Fitting a minibinder to a SpoIIAA-like protein

How can one small protein cover a greasy patch while also satisfying the polar groups around it? This site on a SpoIIAA-like protein from Flavobacteriaceae poses that problem, setting leucines, a proline and a phenylalanine among charged side chains and exposed loop backbone.

Target sequence: MSKRYDLGFAVVEIREDYLKNTISEGFLVMPKHNKLLLEFVTKYFKDTPFVYISNRINTYSVDPTVYHRTTKIDTLAGIAVVSKNHRQKKLTELESKFFEKELEYFSKIDEALEWKNKILKKE

Starting binder, a helical protein of 91 residues: GQKKIIKLFEKIFPEAVELGKILFGPDNEFVKFIVREFPASNDDEAKVVMVDWFLGVLIHAAKQMKVPVPPKFLKDMKETNKMAVEWLENN

Predicted starting complex, target first:
């Protein structure tokens, strides 16, 4: 089953082994906003390995220092960036310098879900 | 292309760094990363990615946090950012 939350600046979808986050158009994600997003991690993935899917269908910005706290989440196996925009691949490469776990770009959600199963070692 | 974008950003680099320190504090790790890595890079594409990312963050943060920016400087940031975004989308 999936659960869906609208935070105003973001829509968060929770599934068995992933969190999918969609940020609103024109928004800057700062550490204080990331903290709200990570509260769902504590609630749903405290002891369960999961993947964070950043669903980048809107134009928005992220203060990359949010990754310092995010990388410390023991149950987080990796972050998938999903965007049809080739520019986002290049941005993801630079963002990875701020994130010590797996951070990968995909042009399609299905590819990200296949990768999720791979890094979570699922069949 | 790339070199024009880089040259335009270089003209506003000190002002952009100062705005970043105002918005995020003088010891912000992202601002420090840009200050260190942009001048040191010899990869023009990597520089354009940094321009896109840094200016995008500054423009959105100034608007969201309601920090006043001199109109000419804001215009220069937006034009340079737009060029970087468009170049990366097409290359």
């Amino acid at each position: 089953m999936s659960k869906r939350y609208d935070l105003g600046f973001a829509v968060v979808e929770i599934r068995e082994d992933y969190l999918k986050n969609t940020i609103s158009e024109g928004f800057l994600v700062m550490p204080k906003h990331n903290k709200l997003l990570l509260e769902f991690v504590t609630k749903y993935f405290k002891d369960t390995p999961f993947v964070y899917i950043s669903n980048r269908i809107n134009t928005y910005s992220v203060d990359p220092t949010v990754y310092h706290r995010t990388t410390k989440i023991d149950t987080l196996a990796g972050i998938a960036v999903v965007s049809k925009n080739h520019r986002q691949k290049k941005l993801t490469e630079l963002e990875s310098k701020f994130f010590e776990k797996e951070l990968e770009y995909f042009s399609k959600i299905d590819e990200a879900l296949e990768w999720k199963n791979k890094i979570l070692k699922k069949e | 292309g790339q070199k024009k974008i880089i040259k335009l950003f270089e003209k506003i680099f000190p002002e952009a760094v100062e705005l970043g320190k105002i918005l995020f504090g003088p010891d912000n790790e992202f601002v420090k990363f840009i200050v260190r890595e942009f001048p040191a890079s010899n990869d023009d594409e990597a520089k354009v990615v940094m321009v896109d990312w840094f200016l995008g963050v500054l423009i959105h943060a100034a608007k969201q946090m309601k920090v006043p920016v001199p109109p000419k400087f804001l215009k220069d940031m937006k034009e340079t950012n737009k060029m970087a975004v468009e170049w990366l989308e097409n290359n």

All structures and binding effects here are computed rather than measured, reflecting how a predictive model judges the interface. Each step mutates the binder and compares the variant with the current lead, the best design so far. Only improvements carry forward.

Q: Binder Met65 rests against target Met30. Could Met65 to Leu weaken the interaction?

A: Unlikely; predicted binding stays similar. Leucine keeps the contact, so either nonpolar side chain seems to serve.

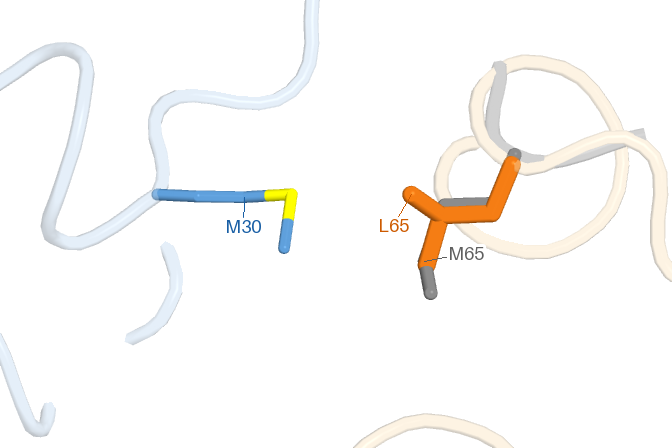
Met65 to Leu beside target Met30, with the old side chain gray, the new one orange and the target blue. Here and below, any dashes link polar atoms that lie close in one sampled model; the text follows the consensus of the predictions, so the two can differ.

Q: Binder Trp53 nestles among target Pro64, Leu91, Leu94, Glu95 and Phe98; Ala61 grazes target Leu28; Glu89 meets target Asn85 and Arg87. Would Trp53 to Lys, Ala61 to Glu and Glu89 to Asn be a gain or a loss?

A: A predicted loss. Asn89 keeps its partners. Lys53 pairs with target Glu95 but abandons the proline and phenylalanine, while Glu61 approaches the like charge of target Asp63. Lost packing and repulsion may both contribute.

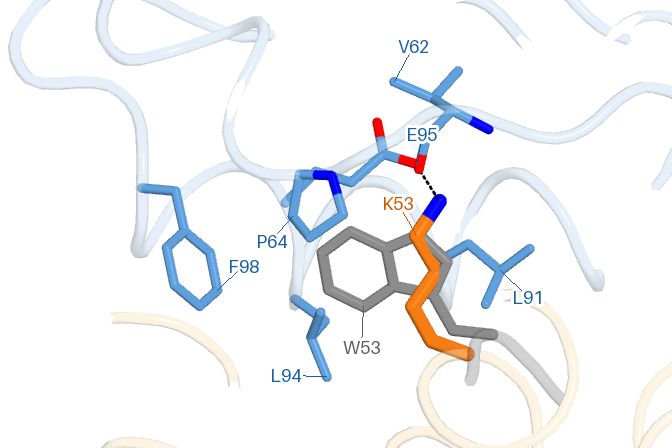
Trp53 to Lys amid target Pro64, Leu91, Leu94, Glu95 and Phe98.

Q: Binder Asp52 forms a salt bridge with target Arg87. In what direction, if any, would Asp52 to Glu move binding?

A: Sharply downward, in the prediction. The bridge survives, but binder Gly56 loses its backbone hydrogen bond to target Ser61. The extra length may nudge the helix out of position.

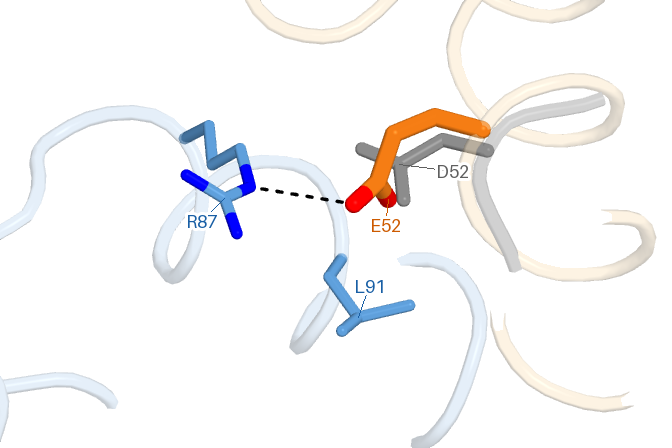
Asp52 to Glu near target Arg87 and Leu91.

Q: Binder Phe24 leans on target Leu28. Would Phe24 to Leu help or hurt the interaction?

A: It is predicted to help, and this variant becomes the current lead. Leu24 only brushes the target, but hydrogen bonds appear from binder Asn28 to target Asp63 and from binder Trp53 to the backbone of target Val62. Less bulk may let these neighbors settle.

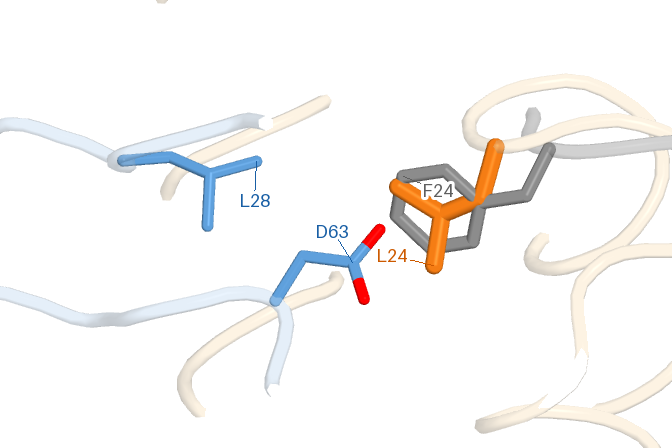
Phe24 to Leu near target Leu28 and Asp63.

Q: Binder Glu29 lies against target His68. Could Glu29 to Asp weaken the interaction?

A: Unlikely; modelled binding hardly changes. The shorter acid preserves both charge and contact.

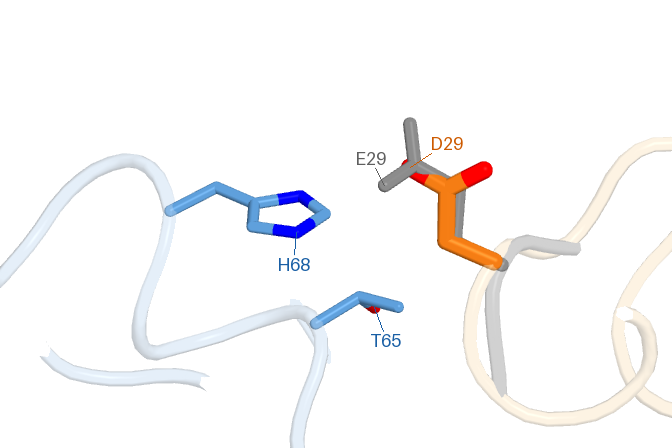
Glu29 to Asp beside target Thr65 and His68.

Q: In the current lead, binder Met65 only skims target Met30. Would Met65 to Leu now be a gain or a loss?

A: Neither one, by prediction. Leucine makes the same glancing contact.

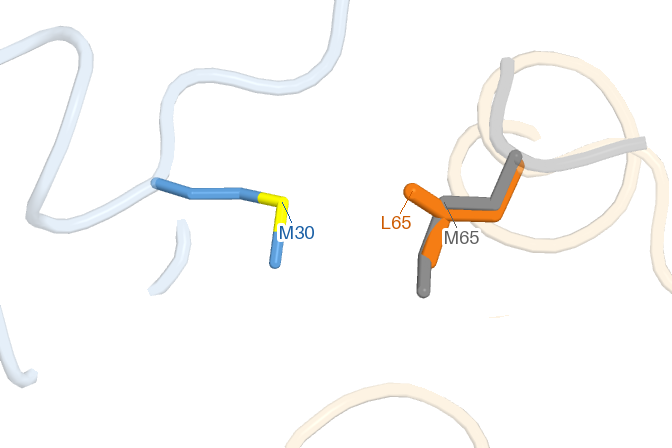
Met65 to Leu next to target Met30.

Q: Binder His60 touches target Gly26, Tyr60 and Ser61, hydrogen bonding to the serine. Which way, if any, would His60 to Gln move binding?

A: Downward, the model predicts. Gln60 bonds to the backbone of target Gly26 instead, and target Ser61 also loses its bond with binder Gly56. The ring probably fits better between these loops.

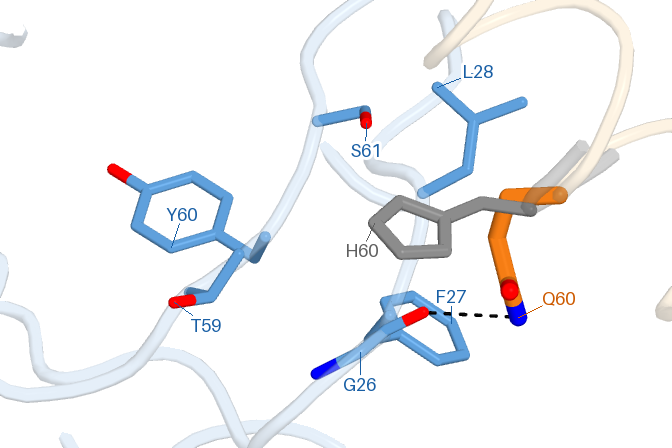
His60 to Gln among target Gly26, Leu28, Tyr60 and Ser61.

Q: Binder Asn28 and His60 hydrogen bond to target Asp63 and Ser61, respectively, while Val49 sits against target Lys90, Leu91 and Leu94. Would Asn28 to Leu, Val49 to Gln and His60 to Asn help or hurt?

A: They are predicted to hurt badly. Leu28 of the binder finds no lasting partner, Gln49 leaves both target leucines, and Asn60 keeps the hydrogen bond without the ring's packing. Any of these could matter.

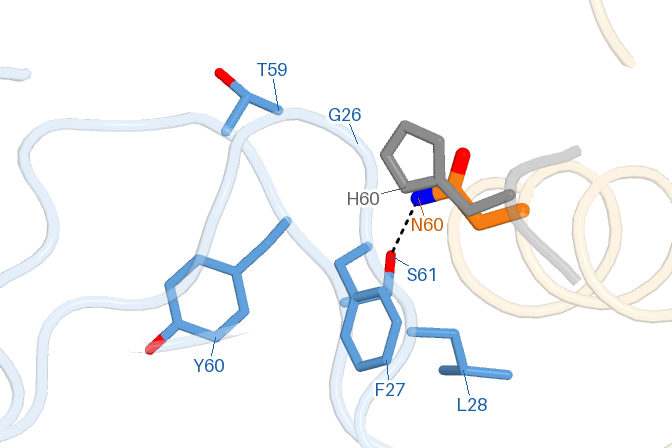
His60 to Asn among target Gly26, Tyr60 and Ser61.

Q: Binder Val57 contacts target Leu28. Could Val57 to Lys weaken the interaction?

A: Yes, predicted binding falls steeply. The model cannot place this binder reliably, so its contacts are unknown. A long, charged side chain plausibly clashes with this nonpolar spot.

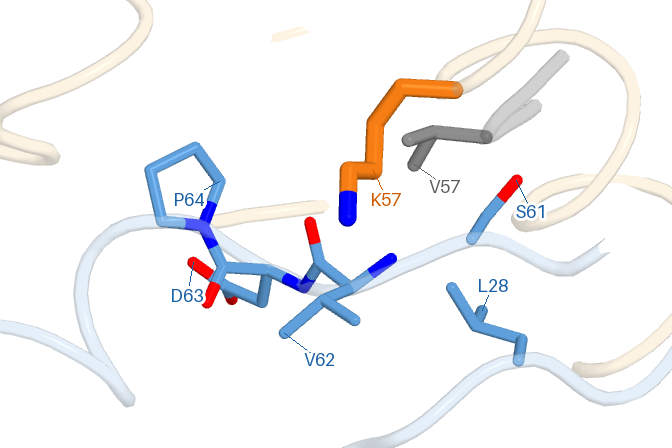
Val57 to Lys with target Leu28, Val62 and Pro64.

Q: Binder Ala61 just reaches target Leu28. Would Ala61 to Arg be a gain or a loss?

A: A large predicted loss. Arginine adds packing against target Leu28 and Met30, yet binder Asn28 and Gly56 lose their hydrogen bonds to the target. Its bulk may disturb the surrounding fit.

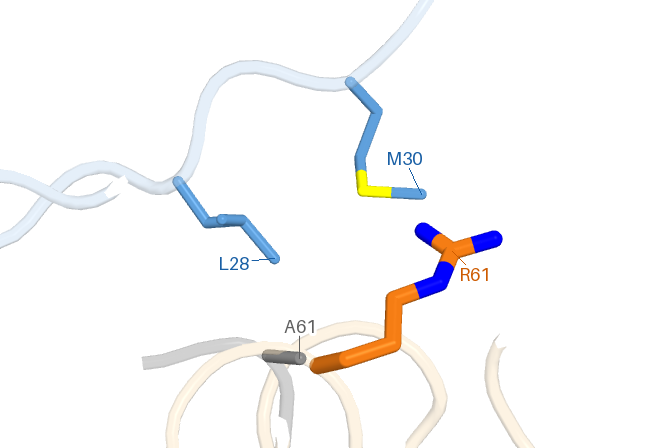
Ala61 to Arg beside target Leu28 and Met30.

Q: Binder His60 sits against target Gly26, Tyr60 and Ser61; Val85 and Glu89 touch target Arg87, with Glu89 also bonding to target Asn85. In what direction, if any, would His60 to Asp, Val85 to Lys and Glu89 to Lys move binding?

A: Far downward, as computed. Asp60 retains only the serine, the lysines make little contact, and binder Asp52 loses its salt bridge as charge pairs rearrange. Repulsion from target Arg87 may contribute, though the mutations' effects cannot be separated.

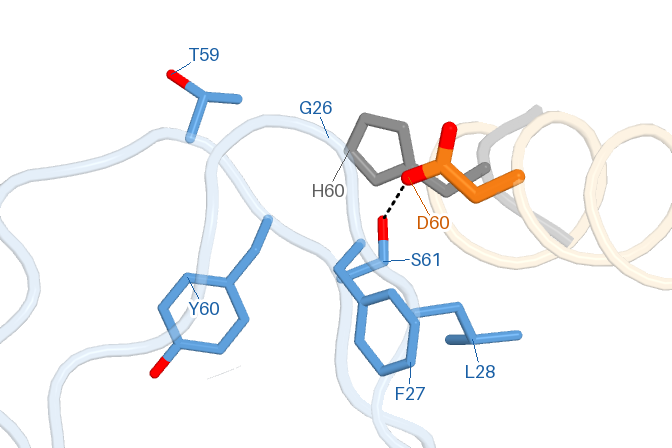
His60 to Asp among target Gly26, Tyr60 and Ser61.

Q: Binder Phe30 presses on target Pro64. Would Phe30 to Asp help or hurt?

A: It is expected to hurt greatly. Asp30 leaves the proline and merely grazes target Thr65, while binder Asn28 loses its bond to target Asp63. A small acid probably cannot replace the ring's nonpolar cover.

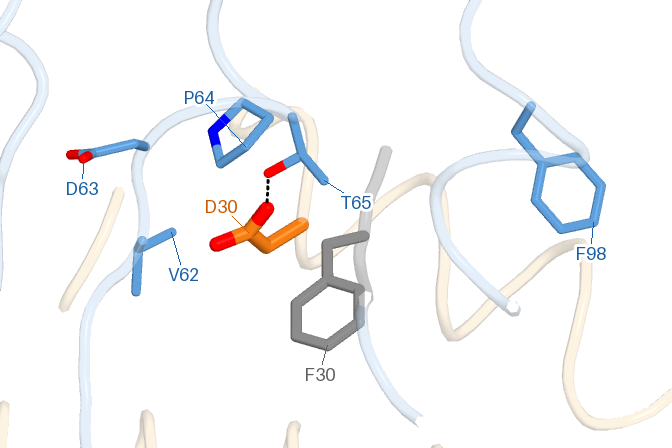
Phe30 to Asp near target Asp63, Pro64 and Thr65.

Q: Binder Glu29 touches target His68, Val57 touches target Leu28, and Met65 skims target Met30. Could Glu29 to Asp, Val57 to Ile and Met65 to Leu weaken the interaction?

A: Unlikely; they are predicted to strengthen it, and all three enter the current lead. Asp29 hydrogen bonds to the histidine, while Ile57 and Leu65 rest against the same partners as before. The mutations at 29 and 65 are neutral singly, which hints at better filling by isoleucine, but the gain may need the combination.

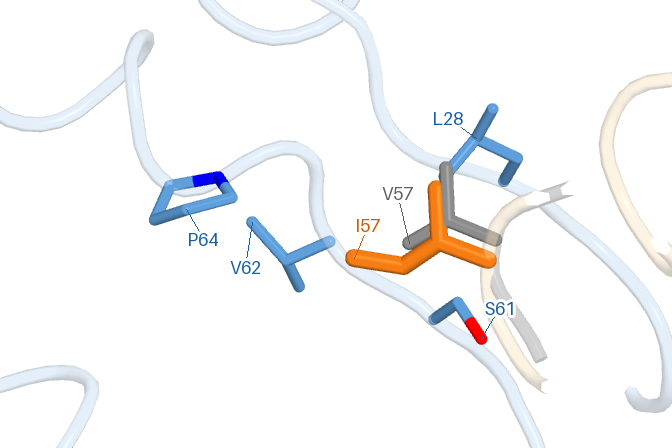
Val57 to Ile with target Leu28, Val62 and Pro64.

Q: Binder Trp53 still lies among target Pro64, Leu91, Leu94, Glu95 and Phe98. Would Trp53 to Tyr be a gain or a loss?

A: A predicted gain, and Tyr53 joins the current lead. It keeps most of the packing and hydrogen bonds to target Glu95 and the backbone of target Val62, while binder Gly56 regains its bond to target Ser61. A hydroxyl-tipped ring seems to satisfy both the greasy and polar parts of this pocket.

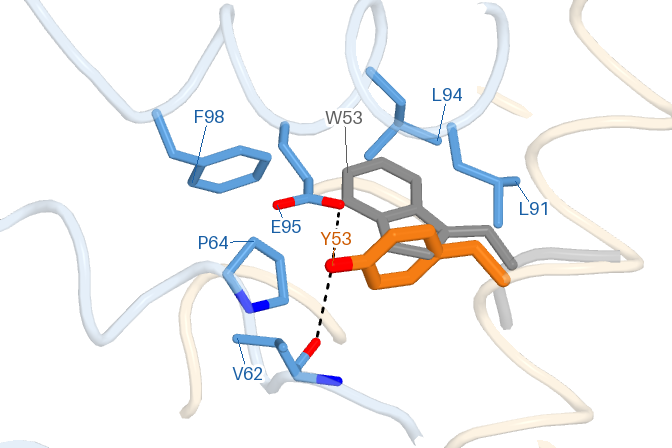
Trp53 to Tyr amid target Val62, Pro64, Leu91, Leu94 and Glu95.

Q: Binder Asp29 touches target His68, Asp52 pairs with target Arg87 and touches target Leu91, and Val85 rests on that arginine. Which way, if any, would Asp29 to Thr, Asp52 to Gln and Val85 to Gln move binding?

A: Downward, by prediction. Thr29 and Gln85 keep their partners, while Gln52 trades the salt bridge for a hydrogen bond and leaves the leucine. Extra length at 52 may again be unhelpful, but this step does not isolate it.

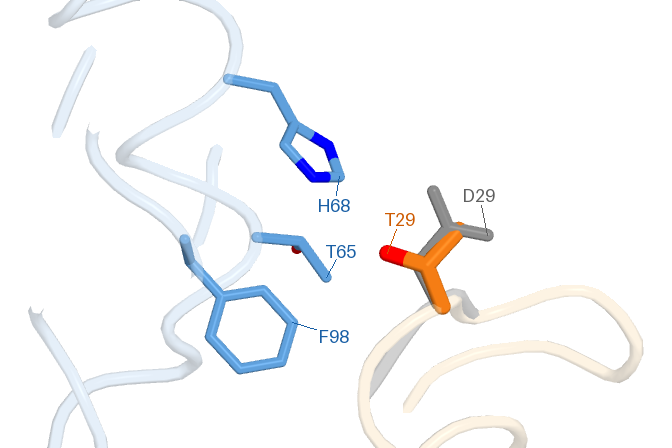
Asp29 to Thr near target Thr65, His68 and Phe98.

Q: Binder Ala40 has no consistent contact with the target. Would Ala40 to Lys help or hurt?

A: Neither, really, in the model. Lysine also stays clear of the interface.

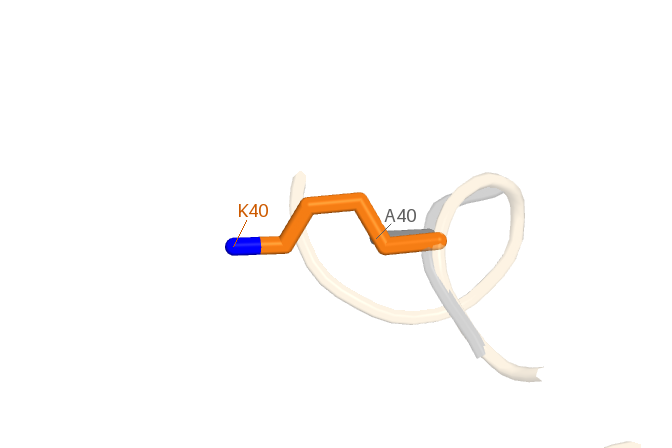
Ala40 to Lys, with no target residue close enough to draw.

Q: Binder Asp52 still engages target Arg87 and Leu91. Could Asp52 to Thr weaken the interaction?

A: Unlikely; predicted binding is similar, so Asp52 stays. Threonine gives up the salt bridge but keeps the leucine contact, and binder Glu89 pairs with target Arg87 instead. Compactness may matter more here than charge.

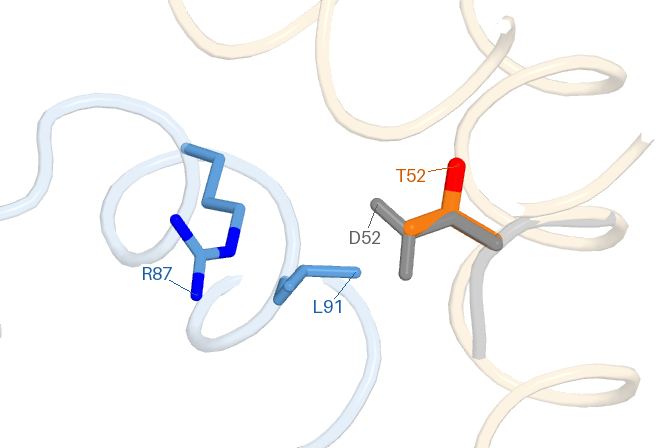
Asp52 to Thr near target Arg87 and Leu91.

The best design carries Phe24 to Leu, Glu29 to Asp, Trp53 to Tyr, Val57 to Ile and Met65 to Leu. It is predicted to bind far better than the start, with a confidently modelled interface.

Final sequence: GQKKIIKLFEKIFPEAVELGKILLGPDNDFVKFIVREFPASNDDEAKVVMVDYFLGILIHAAKQLKVPVPPKFLKDMKETNKMAVEWLENN

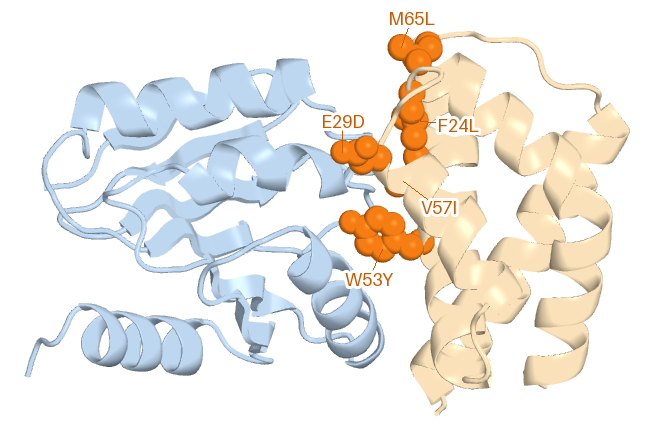
The final complex, with the target pale blue, the binder pale orange and side chains that differ from the start as orange spheres.

What, then, does this target want? The predictions favor an interface built around the binder's third helix: tyrosine at 53 for the mixed pocket, branched nonpolar residues at 49 and 57, and a short side chain at 52. Binder His60 and the Gly56 backbone hold target Ser61, while binder Phe30 covers target Pro64 and binder Asn28 bonds to target Asp63. At the rim, the models prefer leucine to phenylalanine at 24 and a small residue at 61.

They disfavor charges at binder positions 30, 57 and 61, a longer side chain at 52, replacing His60 and, less certainly, lysines near target Arg87. An added contact appears to be worth little if it unsettles the hydrogen bonds around it.